Engineer: What surface does this minibinder cover on its target, a DUF503 domain-containing protein from Eubacteriales?

The target sequence is: MFILAMRFVIKLPWVKSLKDKRRVKRSLVDSMSKRYNISIKEVESQDLHQTLVLGLSHTALGQSDAEQMAETFTDYIYENAEGEISLVEQEIFSFY

The starting binder, 84 residues long, is: MSEAEKILKALMADKEMPLYEKIQAIKKALDELAKKDPDDVLDFHKWASENYEKYAEEDPNEDVRILFKHAYLQSRAVARKLLQ

Backbone model:
Amino acid sequence: MFILAMRFVIKLPWVKSLKDKRRVKRSLVDSMSKRYNISIKEVESQDLHQTLVLGLSHTALGQSDAEQMAETFTDYIYENAEGEISLVEQEIFSFY
Amino acid sequence: MSEAEKILKALMADKEMPLYEKIQAIKKALDELAKKDPDDVLDFHKWASENYEKYAEEDPNEDVRILFKHAYLQSRAVARKLLQ
Repeated sequence: MFILAMRFVIKLPWVKSLKDKRRVKRSLVDSMSKRYNISIKEVESQDLHQTLVLGLSHTALGQSDAEQMAETFTDYIYENAEGEISLVEQEIFSFY
Repeated sequence: MSEAEKILKALMADKEMPLYEKIQAIKKALDELAKKDPDDVLDFHKWASENYEKYAEEDPNEDVRILFKHAYLQSRAVARKLLQ
């Protein structure tokens, strides 16, 4: 069993309020949760309206599966997030 | 040199335009080129893949690294749709 963990830092220079950021966050989180079997939440910078930090976890069947899913989630974020993707981090944990 | 590569390099050199506007500009250009000249996008994606380390990782300017990654991943998405 493998666990994929990811962190995305998304800058939102057009966002003027925490309310606007919350709408952007909910839209992206809700759409990804419907499409993929993942845990995804805002994990940092909750009180900053121009920075959205999302944490994601996914259960994978192997190293190659985890790497392919990391690419899939990265592509989804780049394609669908209404912001500048300034950081993408990932770790793959194996549980034998 | 593909037209997409020329546009991206002009955006990377621009000192005035905000980064998010540059990202919107290159994504729009790639979507438009995919319709009228899809070989340009395929050539761009190949070039971007071959030069990924230089622009996405090694460039000292964070905005250049971010812009390049957006352009690269948009071109990958376009290339995959064209090959279906």

Analyst: It covers a target helix bearing Tyr78 and the acidic Glu71, Asp75 and Glu79, a strand from Glu84 to Ser86, and neighbouring loops that include Pro13 and Trp14. The binder meets this surface with helices 2 and 4. Every structure and binding outcome here is a computed prediction rather than a measurement. Each trial is compared with the baseline, the best design so far.

Engineer: What happens with Tyr20His in binder helix 2 and Arg76Tyr in helix 4?

Analyst: A large predicted loss. In the baseline, Tyr20 lies against the target's loops and Glu84, while Arg76 forms salt bridges with the target's Glu71 and Asp75. The variant has no reliable placement, and the effects of the smaller ring and the missing charge cannot be separated.

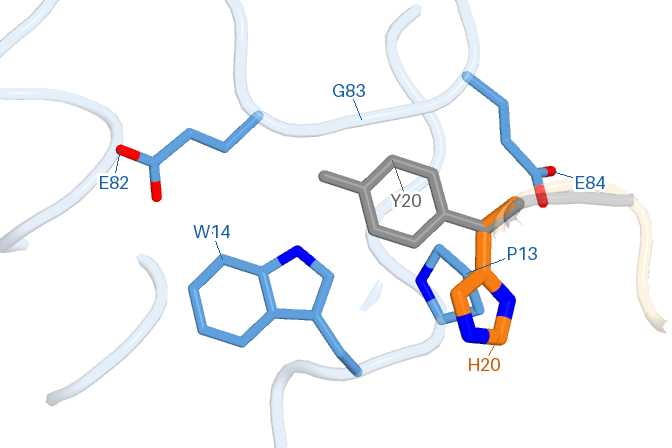
Tyr20His is overlaid on the baseline's pose, with the old side chain gray, the new one orange, and target Pro13, Trp14 and Glu82 to Glu84 blue. Here and below, any dashes link polar atoms that lie close in one sampled model; the text counts only contacts that most of the models share.

Engineer: And Ile66Tyr with His70Gln, both in helix 4?

Analyst: The predicted loss is again large. Binder Ile66 rests on target Ser86, and binder His70 touches target Tyr78, Glu84 and Ile85, hydrogen bonding to the Ile85 backbone. With both replaced, the binder's position is uncertain, and either change could be responsible.

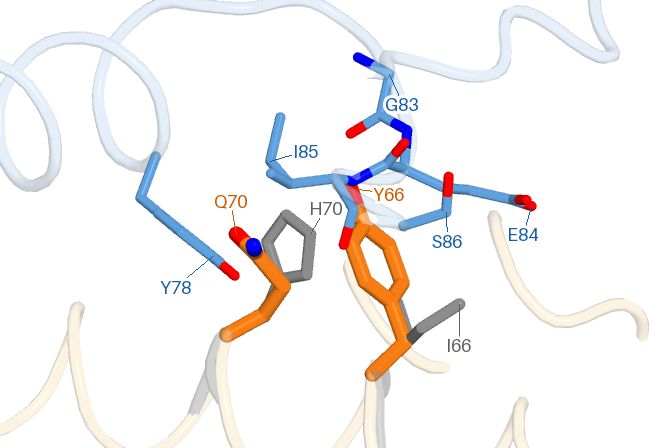
Ile66Tyr and His70Gln are overlaid on the baseline's pose beside target Tyr78 and Gly83 to Ser86.

Engineer: What about Arg80Leu, further along that helix?

Analyst: It brings a large predicted loss, with no dependable pose. Arg80 pairs with the target's Glu71 and Asp75, so the likely cost is putting an uncharged, oily side chain beside these carboxylates.

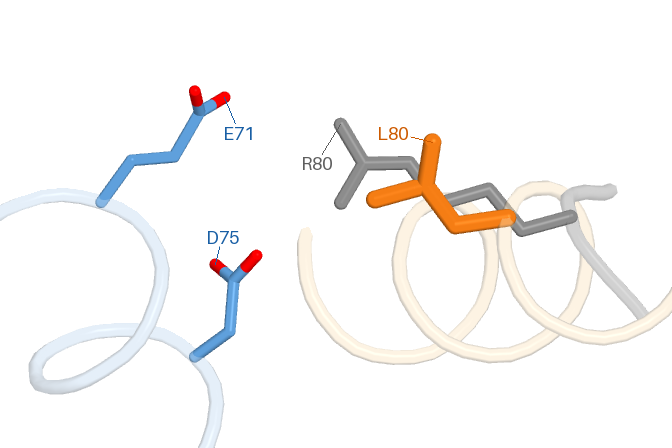
Arg80Leu is shown with target Glu71 and Asp75.

Engineer: How does Lys27Ile fare in helix 2?

Analyst: This too is a large predicted loss. Lys27 donates a hydrogen bond to the backbone of target Tyr78. Isoleucine's side chain is shorter and has no donor, which may be why no convincing complex emerges.

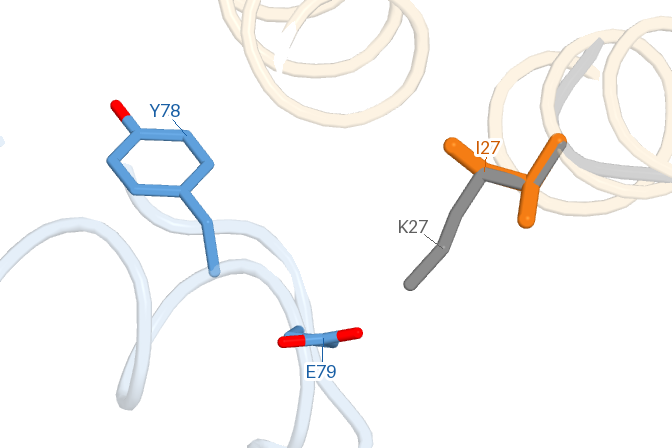
Lys27Ile is overlaid on the baseline's pose near target Tyr78 and Glu79.

Engineer: What does Arg80Lys do?

Analyst: It gives a large predicted loss, despite keeping the charge. The variant cannot be placed reliably. Arginine's longer reach and broader charged group may help it span target Glu71 and Asp75, at least in this baseline.

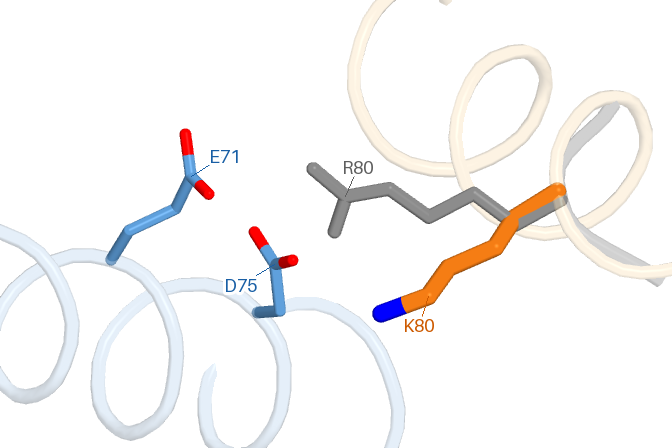
Arg80Lys is overlaid on the baseline's pose near target Glu71 and Asp75.

Engineer: And Leu73Tyr, in helix 4?

Analyst: A large predicted gain, and the change enters the baseline. Leucine touches only Tyr78 on the target, whereas tyrosine also reaches Thr74. The broader aromatic side chain probably covers the target helix more fully.

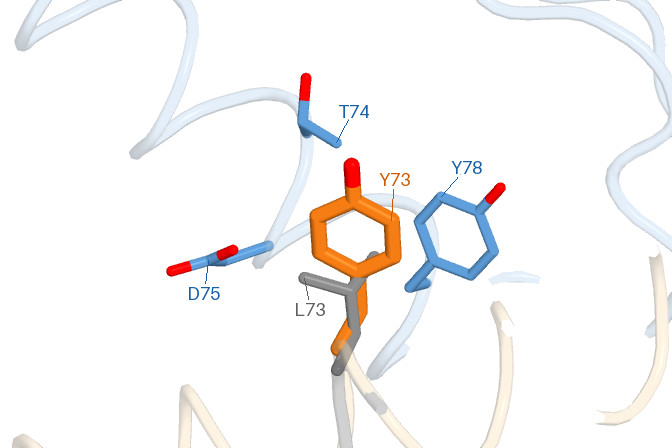
Leu73Tyr is shown with target Thr74, Asp75 and Tyr78.

Engineer: What comes of Asp43Ser, in helix 3?

Analyst: The prediction is essentially unchanged, so the baseline keeps Asp43. Neither side chain makes lasting contact with the target.

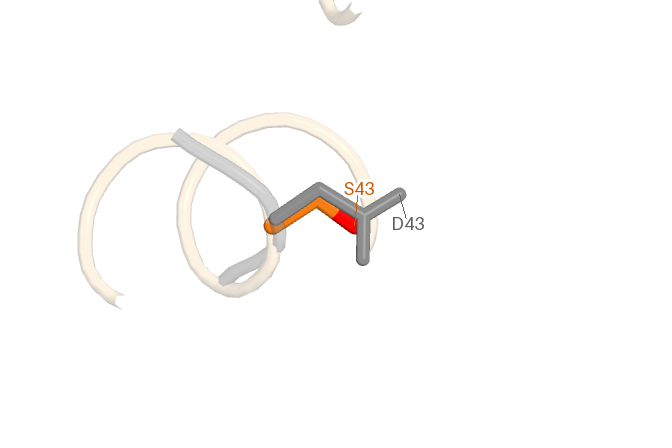
Asp43Ser is shown with no target residue near enough to draw.

Engineer: How about Leu19Asp in helix 2, together with Arg76Gly?

Analyst: Together they cause a large predicted loss and leave the pose unresolved. Leu19 sits against target Glu84, which might repel an aspartate. Glycine cannot make Arg76's salt bridges and may also loosen the helix. This trial does not tell those explanations apart.

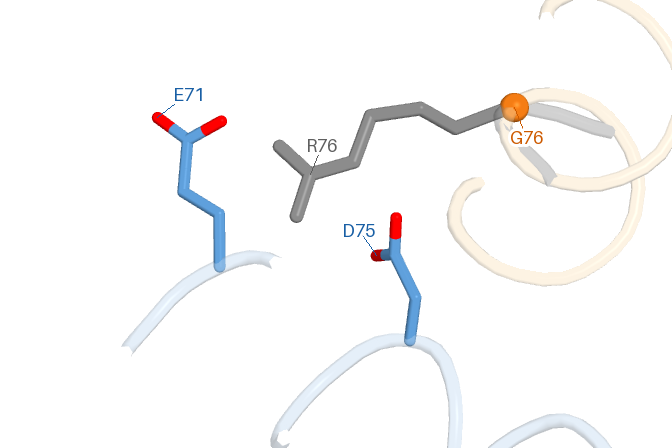
Arg76Gly is overlaid on the baseline's pose near target Glu71 and Asp75.

Engineer: What about Tyr20His with Tyr73Phe?

Analyst: The result is a large predicted loss. Tyr20 touches target Pro13, Trp14, Glu82, Gly83 and Glu84, hydrogen bonds to the Glu82 backbone, and bonds to Glu84 through its own backbone. Histidine retains only the Trp14 contact, while binder Phe73 still meets target Thr74 and Tyr78. That suggests position 20 is the trouble, though neither change is tested alone.

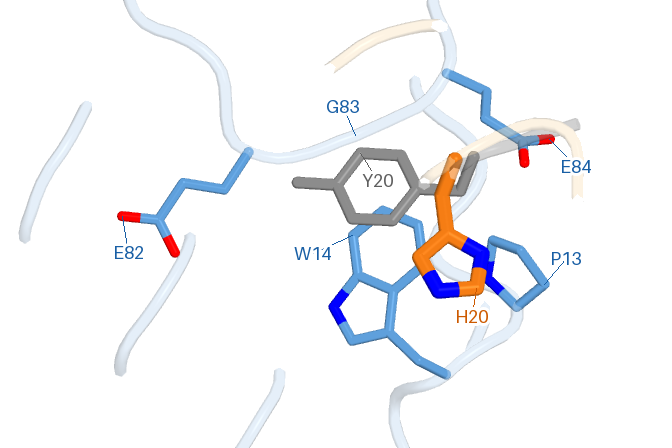
Tyr20His is shown with target Pro13, Trp14 and Glu82 to Glu84.

Engineer: And Gln74Tyr with Arg80Lys, both in helix 4?

Analyst: This pair gives a predicted gain, and both changes are carried forward. Binder Gln74 only grazes target Tyr78 and Glu79, whereas tyrosine settles against Glu79. Lys80 keeps the salt bridges to target Glu71 and Asp75. Lysine is therefore workable here despite its earlier loss, perhaps because the binder's Tyr73 and Tyr74 now steady the interface. The gain cannot be assigned to either change alone.

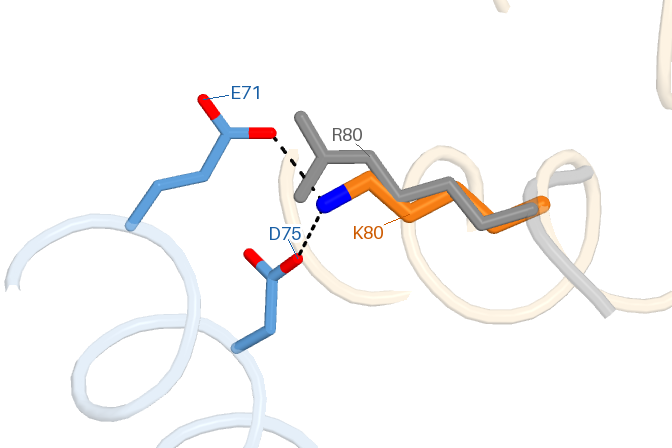
Arg80Lys is shown with target Glu71 and Asp75.

Engineer: What happens with Lys27Glu?

Analyst: A large predicted loss follows. In this baseline, Lys27 hydrogen bonds to the backbone of target Tyr78 and Glu79, but glutamate hardly reaches Tyr78. Binder Tyr20 also loses its bond to the target's Glu82 backbone, although binder Ala77 picks up contact with target Asp75. A carboxylate cannot donate to backbone carbonyls and is probably unwelcome near this acidic helix.

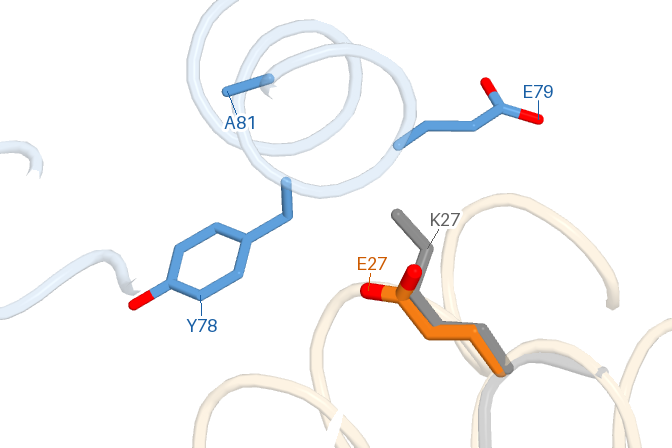
Lys27Glu is shown with target Tyr78, Glu79 and Ala81.

Engineer: How does Arg76Lys compare?

Analyst: It comes out about level, and Arg76 stays. Lysine preserves the salt bridges to target Glu71 and Asp75, while its packing shifts from Glu71 to Asp75. Elsewhere, the binder gives up Lys27's bond to target Tyr78, Tyr74's contact with target Glu79 and Lys80's bridge to target Glu71. The contacts do not explain why this costs so little.

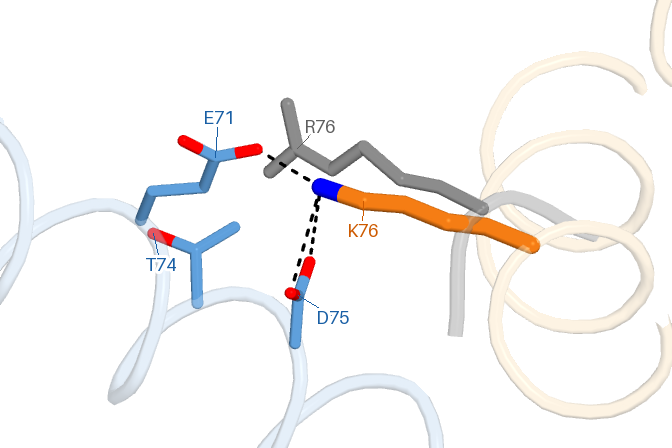
Arg76Lys is shown with target Glu71, Thr74 and Asp75.

Engineer: And if Ile66Phe accompanies Arg76Lys?

Analyst: Then there is a large predicted loss. Phenylalanine still touches target Ser86, Lys76 makes the same contacts as before, and Lys80 again loses its bridge to target Glu71. Since Arg76Lys alone is neutral, Ile66Phe is implicated, by itself or in combination. A bulky ring may fit poorly by the strand, though the contacts show no clear cause.

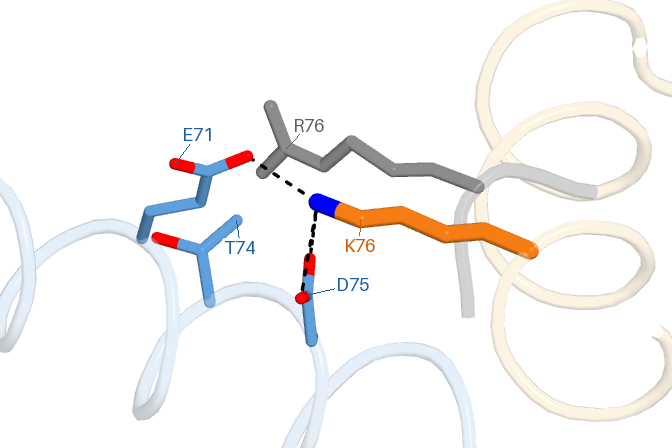
Arg76Lys appears beside target Glu71, Thr74 and Asp75.

Engineer: What do His70Ile and Tyr74Lys do together?

Analyst: They produce a large predicted loss, without a trustworthy pose. Isoleucine's side chain cannot reproduce histidine's hydrogen bond to the backbone of target Ile85, and lysine replaces the tyrosine lying on target Glu79. Either could matter.

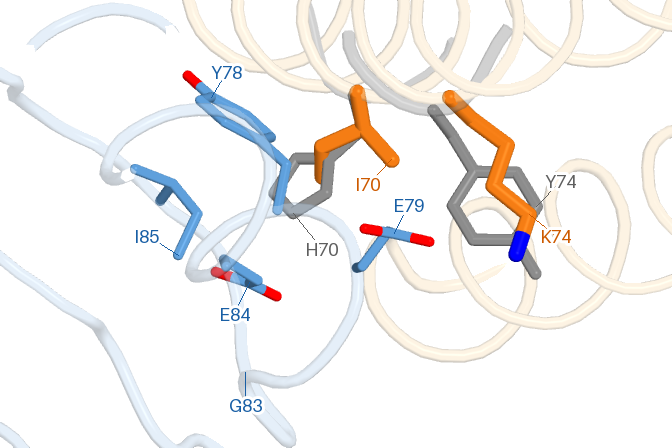
His70Ile and Tyr74Lys are overlaid on the baseline's pose near target Tyr78, Glu79 and Gly83 to Ile85.

Engineer: What about Glu21Asp in helix 2 with Leu42Phe in helix 3?

Analyst: There is no appreciable predicted gain or loss, and neither is kept. Neither position has steady contact with the target, before or after. Binder Tyr20 loses its bond to the backbone of target Glu82, which suggests that bond is dispensable.

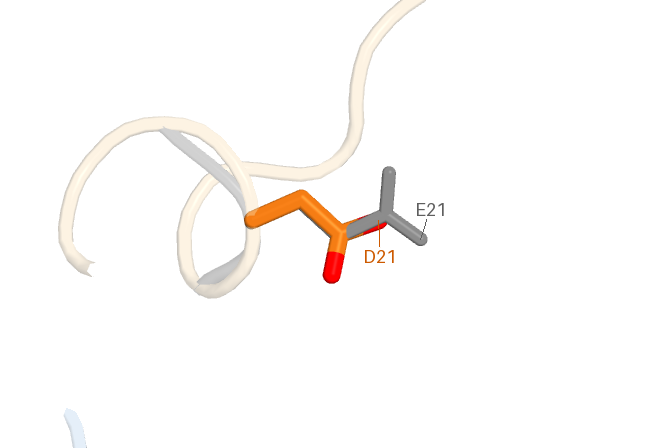
Glu21Asp is shown with no target residue near enough to draw.

Engineer: And Glu21Asp by itself?

Analyst: The prediction again holds steady, and the baseline stands. Shortening this acidic side chain preserves its charge, and neither version engages the target.

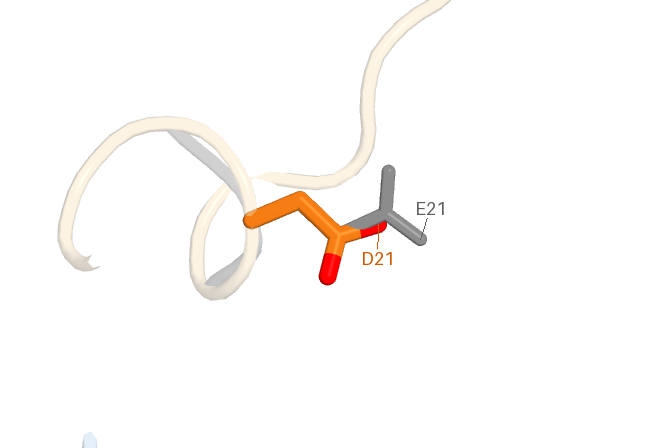
Glu21Asp appears without target residues, as none lies close enough.

Engineer: How does Ala77Val fare in helix 4?

Analyst: It yields a predicted gain and joins the baseline. Alanine touches target Glu79, and valine touches Asp75 as well. Its extra methyl groups plausibly fill space between these residues, which lie a helical turn apart.

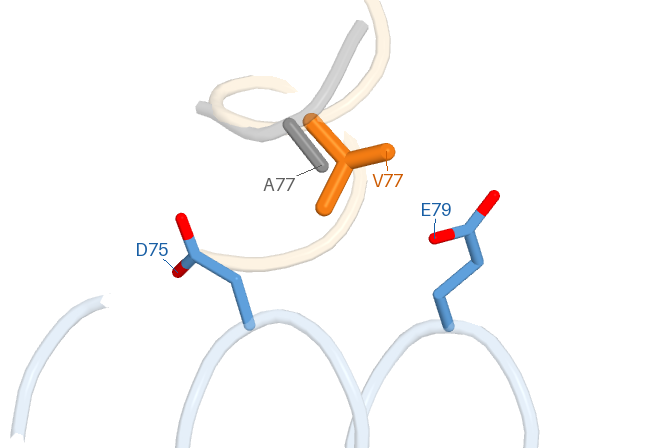
Ala77Val is shown with target Asp75 and Glu79.

Engineer: What of Glu53Ala in helix 3 with Lys69Arg in helix 4?

Analyst: Predicted binding is about the same, so neither is adopted. Binder position 53 makes no regular target contact in either form. At 69, arginine lies against target Tyr78 as lysine does, consistent with their similarly long, positive side chains.

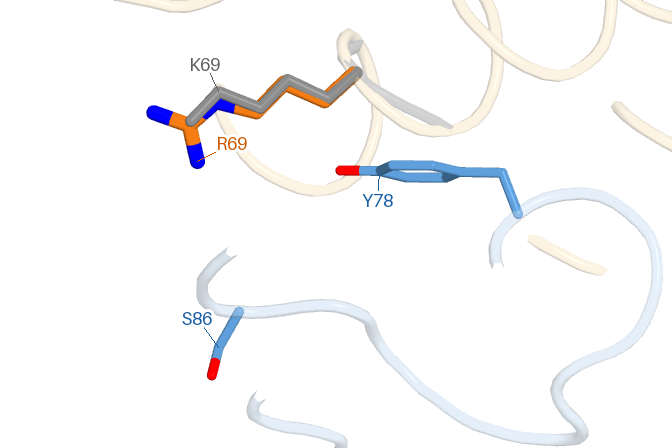
Lys69Arg is shown with target Tyr78 and Ser86.

Engineer: And Arg76Tyr on its own?

Analyst: The predicted loss is large, and the binder has no reliable placement. Tyrosine cannot replace arginine's salt bridges to target Glu71 and Asp75. Since lysine is tolerated here, positive charge seems to be what matters.

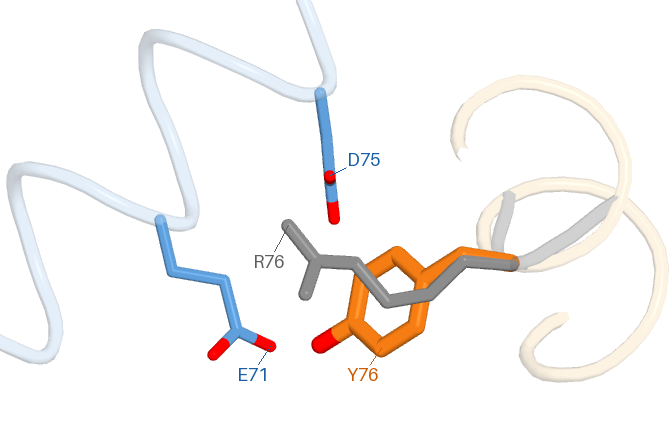
Arg76Tyr is overlaid on the baseline's pose near target Glu71 and Asp75.

Engineer: Which design is best overall?

Analyst: The one carrying Leu73Tyr, Gln74Tyr, Ala77Val and Arg80Lys. It shows a large predicted gain over the start, and its interface is modelled with confidence.

Its sequence is: MSEAEKILKALMADKEMPLYEKIQAIKKALDELAKKDPDDVLDFHKWASENYEKYAEEDPNEDVRILFKHAYYYSRVVAKKLLQ

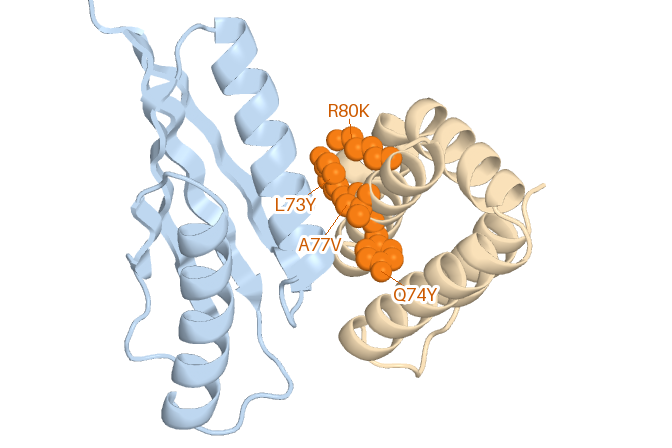
The whole final complex shows the target in pale blue and the binder in pale orange, with side chains that differ from the start as orange spheres.

Engineer: So what does this target want from a binder?

Analyst: The predictions favor positive side chains at binder positions 76 and 80, facing target Glu71 and Asp75. Arginine or lysine serves at 76, while lysine at 80 holds up only in designs that also have Tyr73 and Tyr74. They also favor fuller packing on the target helix: tyrosine at 73 over Thr74 and Tyr78, valine at 77 against Asp75 and Glu79, and possibly tyrosine at 74 on Glu79. Binder Lys27 supplies a donor to that helix's backbone.

Along the target's strand and loops, the predictions favor keeping the binder's Leu19, Tyr20, Ile66 and His70, although that evidence comes from paired changes. Binder Ile23 and Lys81 also make contact but are untested, and position 69 appears to accept lysine or arginine. The changes to avoid are those that remove the positive charge at 27, 76 or 80, and probably a smaller ring at 20 or an aromatic side chain at 66.